Biochemist: This site on a bacterial DUF3253 domain-containing protein mixes acidic, basic and nonpolar side chains across helices and loops. How does an antibody Fv complement all three when burying a charge means stripping away its water?

The target sequence is: MPDSGKISSAIDELLAERNEGATICPSEVARALGGDTWRDLMQPVREVAAARAERGDLTVTRRGEGVDARNPGGPIRLGRPRPGP

The starting Fv is: VH: EVQLQESGPSLVKPSQTLSLTCSVTGDSISSNSWSWIRKFPGNKLEYMGYIRNRGNTYYHPSLKSRISITRDTSKNQYYLQLNSVTTEDTATYYCARRSLDYWGQGTSVTVSS VL: DIVLTQSPATLSVTPGDSVSLSCRASQSVGFFFHWYQQKSHESPRLLIKYATTLLSGIPSRFSGSGSGTDFTLSINSVETEDFGMYFCQQKLDDPHTFGGGTKLEIK

A model of the two together, with the target as the first chain:
């Protein structure tokens, strides 16, 4: 099982592939890390995303609204935070 | 089309600070992350670090005590500072977008007395 | 640090030969693995991202395979413009690391 540092790095690398403002879902991260074993990584990915969102290093949204990545309630999107001043 | 160009001195004396500029056109530096990479004599590549769209940085652990990557968003430029250089810092230095899909031409830097 | 070991260090071939270049990671990097080409006096050029995805504009004679720890770059029917250095890279674990390179040269 990859540690939280590897999961965090995977999120950053997949976002770096996208245009500003674009988002990814947790399953993209899990599949790129674990291939066929991706389902086991879904909860760890959500936990890393939540911790990063609390620090302001990642956005987590559901239907465009900010949410806690750990909360049940449907698909979420992970995105880059807005540029700083 | 994104273009990057390195500029700075080609010769630096030991113990001095190496300062390089990367000028970017075709993309806004505040909307992406940007890296510095170097290639030593003998074809060894080293990923030195990057600056993110929010201005926070990551540095290679072996360089952390003497490296600084900064930016000027109004000039669309980002910078490398490497303090206390030695002859072992002689290399070709590249700037590149973080995904490494666009690279500058590279600039050769020699550290010598 | 994740160490990437490329083999062979040098590959001497005649144009038209098909070749495979190997890269092995000291720990799993999943699919966070890339291949670069660098010709003399040029900057590195990204060929293949995420182990298998060929970048636009790269000839179809190049392909990548593998995941985790064992990765292969294949060139079907080498052309004269393919000679140069090939580097692998992992971007899963900090620091991001490169392999030592394989030199593809004319026999």
């Amino acid at each position: 099982m990859p540690d939280s540092g590897k999961i965090s790095s995977a999120i950053d690398e997949l976002l770096a592939e996208r245009n500003e403002g674009a988002t990814i879902c947790p399953s993209e991260v899990a599949r790129a890390l674990g291939g066929d074993t991706w389902r086991d990584l879904m909860q760890p990915v959500r936990e890393v995303a939540a911790a990063r969102a609390e620090r302001g290093d990642l956005t987590v949204t559901r239907r465009g609204e900010g949410v806690d990545a750990r909360n049940p309630g449907g698909p979420i999107r992970l995105g880059r935070p807005r540029p700083g001043p | 089309e994104v273009q990057l160009q390195e500029s700075g001195p080609s010769l630096v004396k030991p113990s001095q600070t190496l300062s390089l500029t990367c000028s970017v056109t075709g993309d806004s530096i505040s909307s992406n992350s940007w890296s510095w990479i170097r290639k030593f004599p003998g074809n060894k590549l080293e990923y030195m670090g990057y600056i993110r769209n929010r201005g926070n940085t990551y540095y290679h652990p072996s360089l952390k005590s003497r490296i600084s990557i900064t930016r000027d968003t109004s000039k669309n430029q980002y910078y490398l500072q490497l303090n206390s250089v030695t002859t072992e810092d002689t290399a070709t230095y590249y700037c590149a977008r973080r995904s490494l899909d666009y690279w500058g031409q590279g600039t050769s830097v020699t550290v010598s007395s | 640090d994740i160490v990437l070991t490329q083999s062979p260090a040098t590959l001497s071939v005649t144009p038209g030969d098909s070749v495979s270049l190997s890269c092995r990671a000291s720990q799993s990097v999943g699919f966070f693995f890339h291949w670069y080409q660098q010709k003399s006096h040029e900057s590195p050029r990204l060929l293949i991202k995420y182990a298998t995805t060929l970048l636009s504009g790269i000839p179809s004679r190049f392909s990548g395979s593998g995941s985790g720890t064992d990765f292969t770059l294949s060139i079907n029917s080498v052309e004269t413009e393919d000679f140069g250095m090939y580097f692998c890279q992992q971007k899963l674990d900090d620091p991001h690391t490169f392999g030592g390179g394989t030199k593809l040269e004319i026999k």

Structural biologist: We can take it edit by edit, numbering each chain sequentially rather than by an antibody scheme. Binder residues are always marked heavy or light, and all others are the target's. The structures and binding effects are computed estimates that only experiments could confirm.

Biochemist: What does light F32->W do in CDR-L1?

Structural biologist: The variant is predicted to bind much more weakly. The phenylalanine nestles among target A10, E13, L14, A32 and L33, a mostly nonpolar helical patch. Tryptophan may be too bulky there, though no reliable pose emerges to show it.

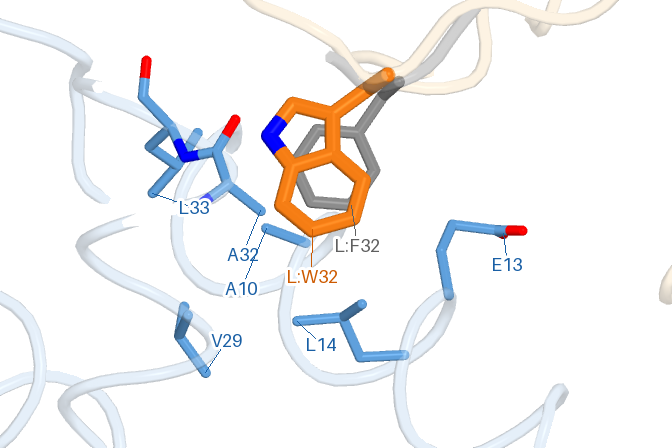
Light F32->W laid onto the earlier pose near target A10, E13, L14, A32 and L33, with the old side chain gray, the new one orange and target residues blue. In every panel, a dashed line is a polar contact in that particular model; the text follows the consensus of the predictions, so the two can differ.

Biochemist: And light F32->V?

Structural biologist: Again, much weaker binding is predicted. The pose is uncertain, but valine plausibly cannot span the patch as the ring does. Being hydrophobic is apparently not enough.

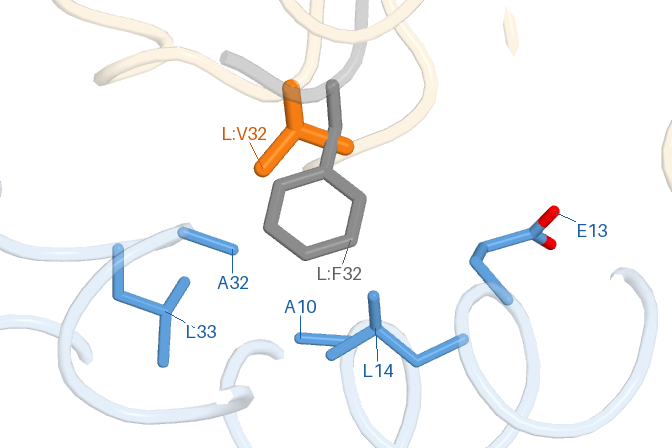
Light F32->V with target A10, E13, L14, A32 and L33.

Biochemist: What about light L92->Y in CDR-L3?

Structural biologist: It is predicted to bind far more weakly. The leucine lies against target K6, A10 and L33, and its backbone hydrogen-bonds to S9. A long, rigid tyrosine might crowd that spot, but the variant has no trustworthy placement.

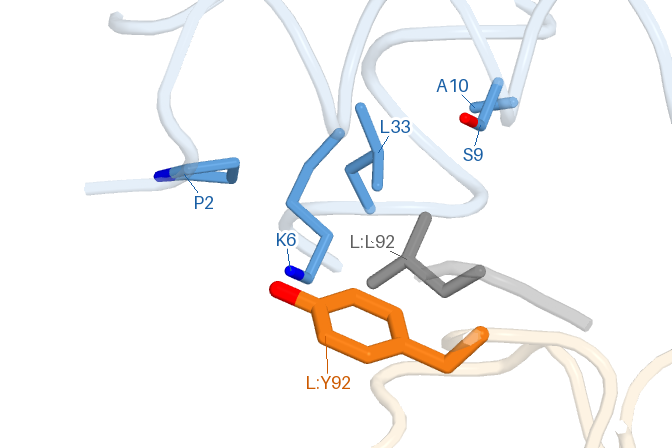
Light L92->Y with target K6, S9, A10 and L33.

Biochemist: How does light L92->T compare with the current lead?

Structural biologist: Predicted binding is far weaker here too, and the pose is unresolved. Threonine is shorter and more polar, so I infer that leucine's size and greasy surface both suit this position.

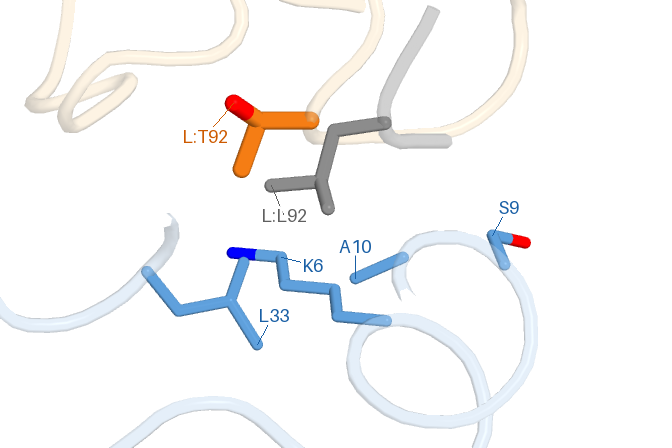
Light L92->T with target K6, S9, A10 and L33.

Biochemist: What happens with heavy R54->K in CDR-H2?

Structural biologist: Predicted binding is about the same. Arginine rests against target P81, while lysine hydrogen-bonds to that residue's backbone. The exchange seems even, and the starting design remains the current lead.

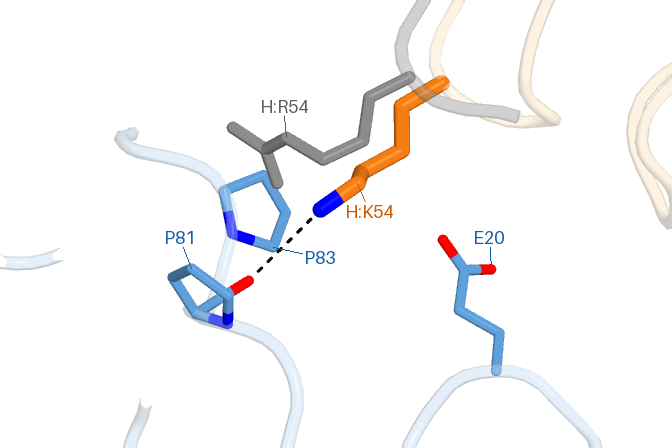
Heavy R54->K with target E20, P81 and P83, the old binder laid onto the new pose.

Biochemist: And reversing the charge, with heavy R54->E?

Structural biologist: That also leaves predicted binding essentially unchanged. Glutamate gives up the P81 contact and sits near the like charge of target D57. The contacts don't explain why this costs so little.

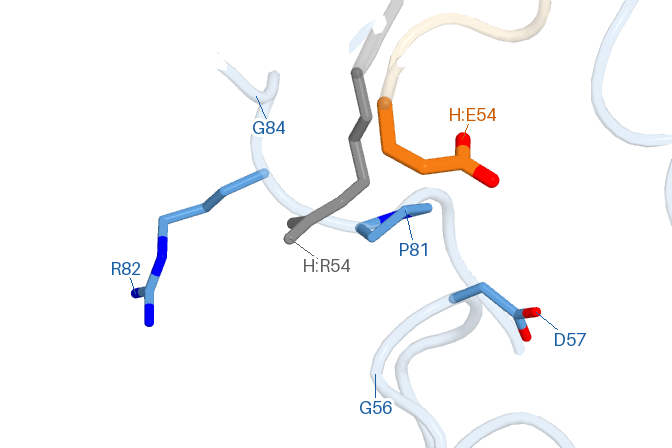
Heavy R54->E with target D57, P81 and R82.

Biochemist: What does light Y50->L do in CDR-L2?

Structural biologist: The variant is predicted to bind about as tightly as the current lead. Tyrosine hydrogen-bonds to the target E13 backbone and leans on L14 and E17, whereas leucine only grazes those last two. This ring appears dispensable.

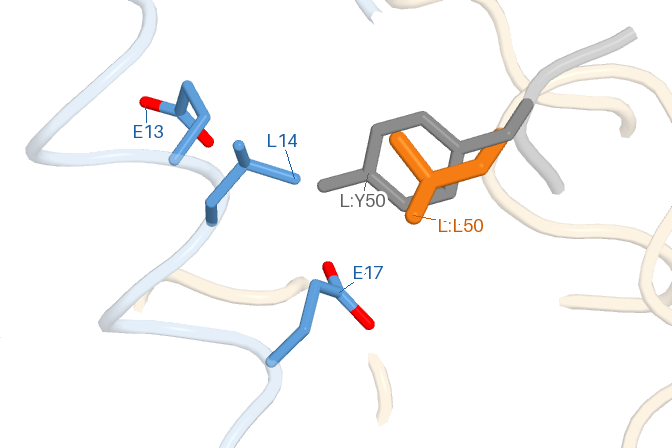
Light Y50->L with target E13, L14 and E17.

Biochemist: What about light F32->S?

Structural biologist: It is predicted to bind more weakly. Serine replaces the ring's broad packing with a hydrogen bond to target E13, and the Fv docks differently. That bond probably cannot repay the lost nonpolar burial.

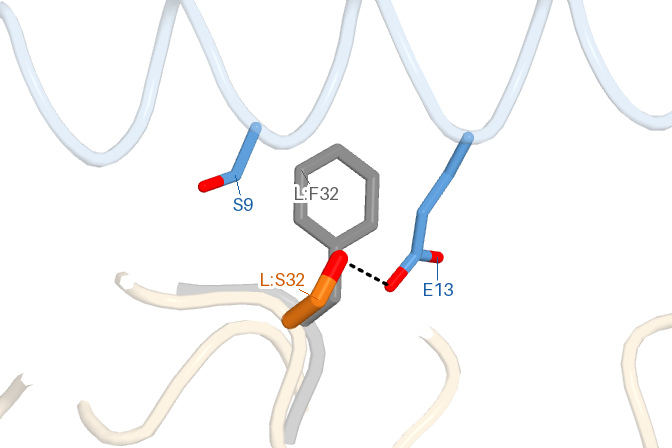
Light F32->S with target S9 and E13, the old binder laid onto the new pose.

Biochemist: How does light Y50->N fare?

Structural biologist: No real change in binding is predicted. Asparagine trades the tyrosine's contacts for a hydrogen bond to target E17. Light K49 loses its salt bridge to E17 while light D93 gains one to target K6, so the changes may cancel.

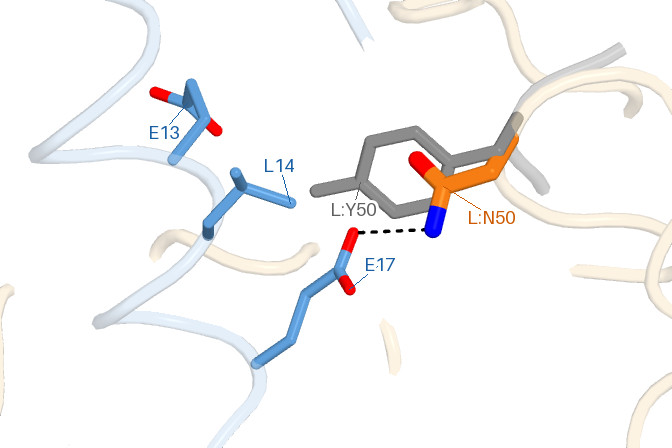
Light Y50->N with target E13, L14 and E17.

Biochemist: What comes of heavy N32->E in CDR-H1?

Structural biologist: This variant is predicted to bind more weakly. Asparagine only brushes target R80, while glutamate forms a salt bridge with it, so the contacts don't explain the loss. Desolvating the carboxylate might cost more than the pairing returns.

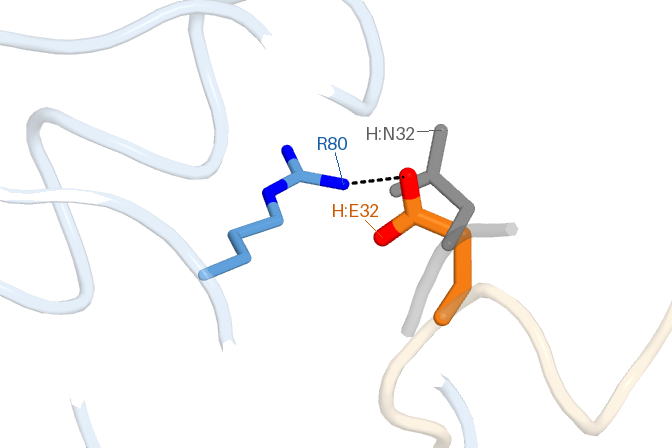
Heavy N32->E with target R80.

Biochemist: And its neighbor, heavy S31->D?

Structural biologist: Predicted binding stays roughly level. Serine touches target E20, but aspartate finds no lasting partner, perhaps because both are acidic. The salt bridges from heavy R52 to target D12 and light K49 to E17 go, as does heavy R54's packing on P81. New contacts from light F31 to target G35 and light H96 to E13 may compensate.

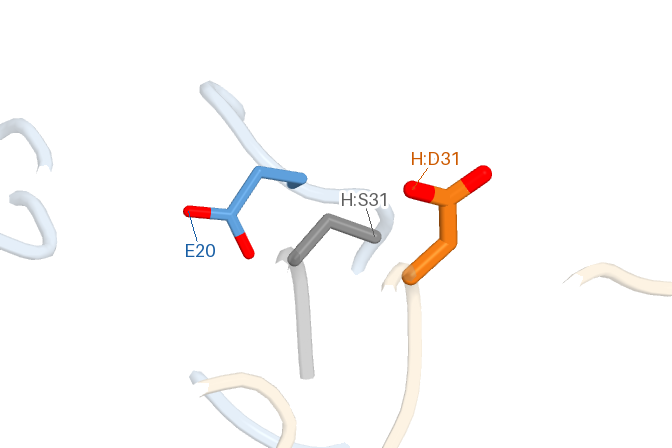
Heavy S31->D with target E20.

Biochemist: What about heavy S33->D, in the same loop?

Structural biologist: It is predicted to bind more tightly and becomes the current lead. Serine has no stable contact with the target, whereas aspartate forms a salt bridge with target R80. Glutamate at heavy 32 reaches the same arginine without benefit, so the acid's position and geometry probably matter.

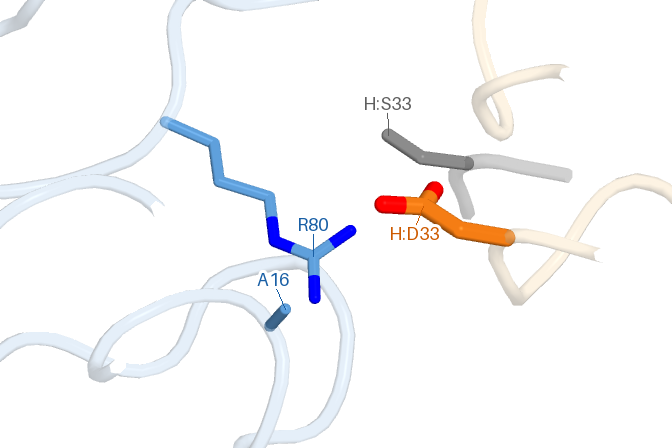
Heavy S33->D with target A16 and R80.

Biochemist: On that background, what does heavy N32->R do?

Structural biologist: Tighter binding is predicted, so this variant, carrying both edits, is now the current lead. The asparagine makes no consistent contact. Arginine hydrogen-bonds to the target E17 backbone and to N19, and lies along R18 and N19. Heavy S31 also gains a backbone-to-backbone hydrogen bond with target E20, and heavy N53 packs against and hydrogen-bonds to R80. A long hydrogen-bond donor seems to suit the place where the target's helix gives way to a loop.

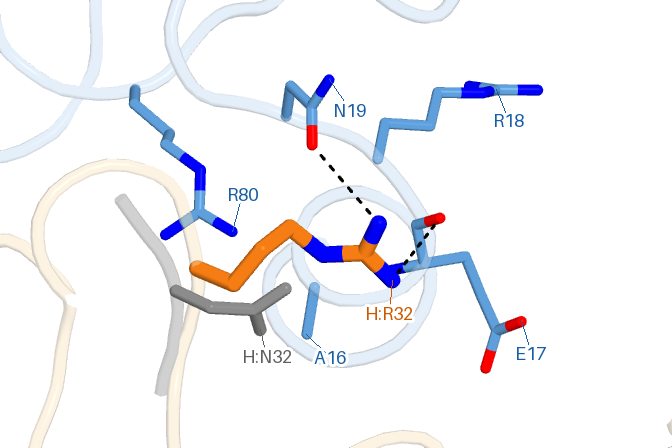
Heavy N32->R with target E17, R18, N19 and R80.

Biochemist: How does heavy R54->D fare?

Structural biologist: It is predicted to bind about as well as the current lead. Arginine now lies along target P81, R82 and P83, while aspartate holds nothing steadily. The heavy R52 and light K49 salt bridges disappear, heavy N53 stops packing on target R80, and heavy R98 approaches that like charge. The contacts leave the unchanged outcome unexplained.

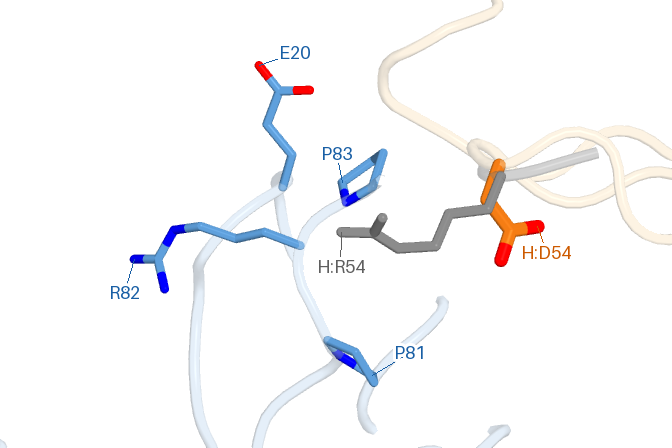
Heavy R54->D with target P81, R82 and P83.

Biochemist: What happens with light F32->A?

Structural biologist: The variant is predicted to bind much more weakly. Of the ring's helical patch, alanine just skims target A32. Light F31 gains packing on target G35, and light Y50 on A32, but heavy S31 loses its bond to E20, heavy R32 its packing on R18, and heavy D33 its salt bridge to R80. The ring may therefore help position the whole Fv.

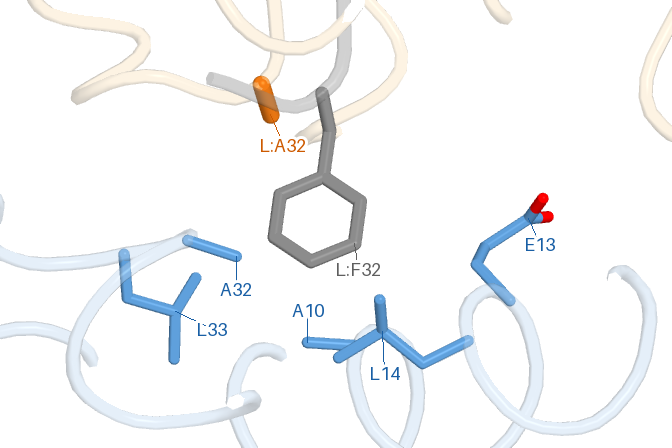
Light F32->A with target A10, E13, L14, A32 and L33.

Biochemist: And heavy S31->R?

Structural biologist: Predicted binding is much the same. Either residue bonds to target E20 backbone to backbone, which plausibly makes the side chain secondary. Heavy R54 slips off target R82 and P83 at no evident cost.

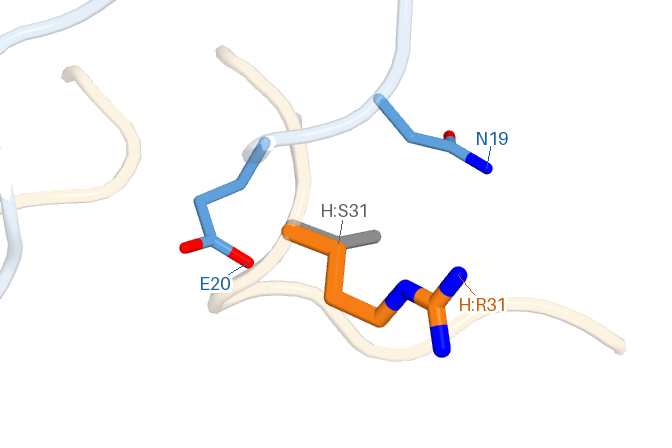
Heavy S31->R with target N19 and E20.

Biochemist: What does light S28->T do in CDR-L1?

Structural biologist: No appreciable shift in binding is predicted. Serine scarcely reaches target K6 and threonine has no regular partner, suggesting a peripheral position. Light F31 picks up target G35, while heavy R54 again leaves R82 and P83.

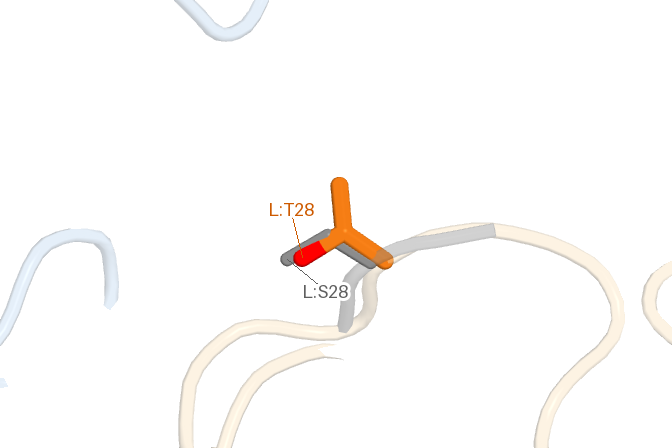
Light S28->T, with no target residue close enough to draw.

Biochemist: And light D93->Q in CDR-L3?

Structural biologist: It is predicted to bind about as tightly as the current lead. Aspartate forms a salt bridge with target K6, which glutamine hardly touches. The pair may be exposed to water, where such bridges are often worth little.

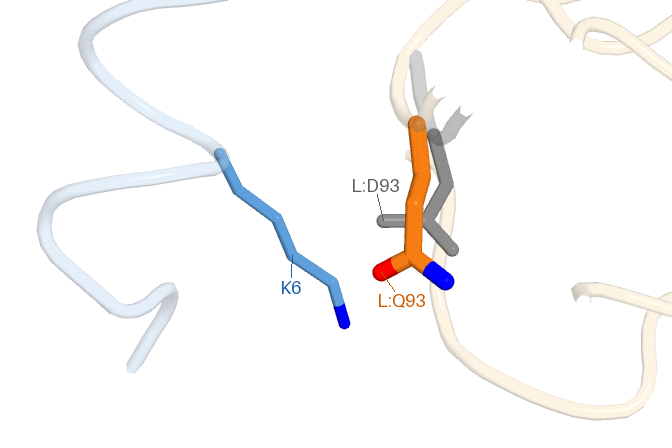
Light D93->Q with target K6.

Biochemist: Which design comes out best overall?

Structural biologist: The one carrying heavy S33->D and heavy N32->R. It is predicted to bind much more tightly than the start, with a confidently modelled interface.

Its sequence is: VH: EVQLQESGPSLVKPSQTLSLTCSVTGDSISSRDWSWIRKFPGNKLEYMGYIRNRGNTYYHPSLKSRISITRDTSKNQYYLQLNSVTTEDTATYYCARRSLDYWGQGTSVTVSS VL: DIVLTQSPATLSVTPGDSVSLSCRASQSVGFFFHWYQQKSHESPRLLIKYATTLLSGIPSRFSGSGSGTDFTLSINSVETEDFGMYFCQQKLDDPHTFGGGTKLEIK

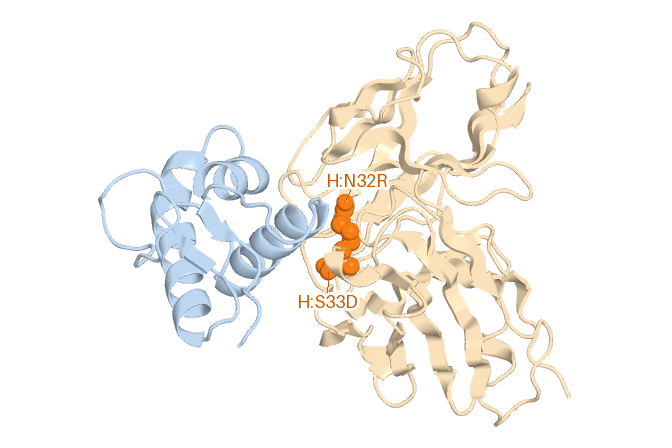
The final complex, with the target pale blue, the binder pale orange, and the side chains from heavy N32->R and S33->D as orange spheres.

Biochemist: So what does this target want from a binder?

Structural biologist: The predictions favor close-fitting nonpolar side chains against the helices around target A10 and L33: phenylalanine at light 32 and leucine at light 92. Beside the loops they favor aspartate at heavy 33, pairing with target R80, and arginine at heavy 32, reaching target E17 through N19, though that arginine is only assessed alongside the aspartate. Heavy R98 and light K91 pair with target E13 in both the starting and final models, but no edit tests their worth.

Heavy 31 and 54 and light 28, 50 and 93 tolerate the replacements tried, without gain. The predictions argue against enlarging or shrinking either nonpolar anchor, against glutamate at heavy 32, and against assuming that any new salt bridge will help.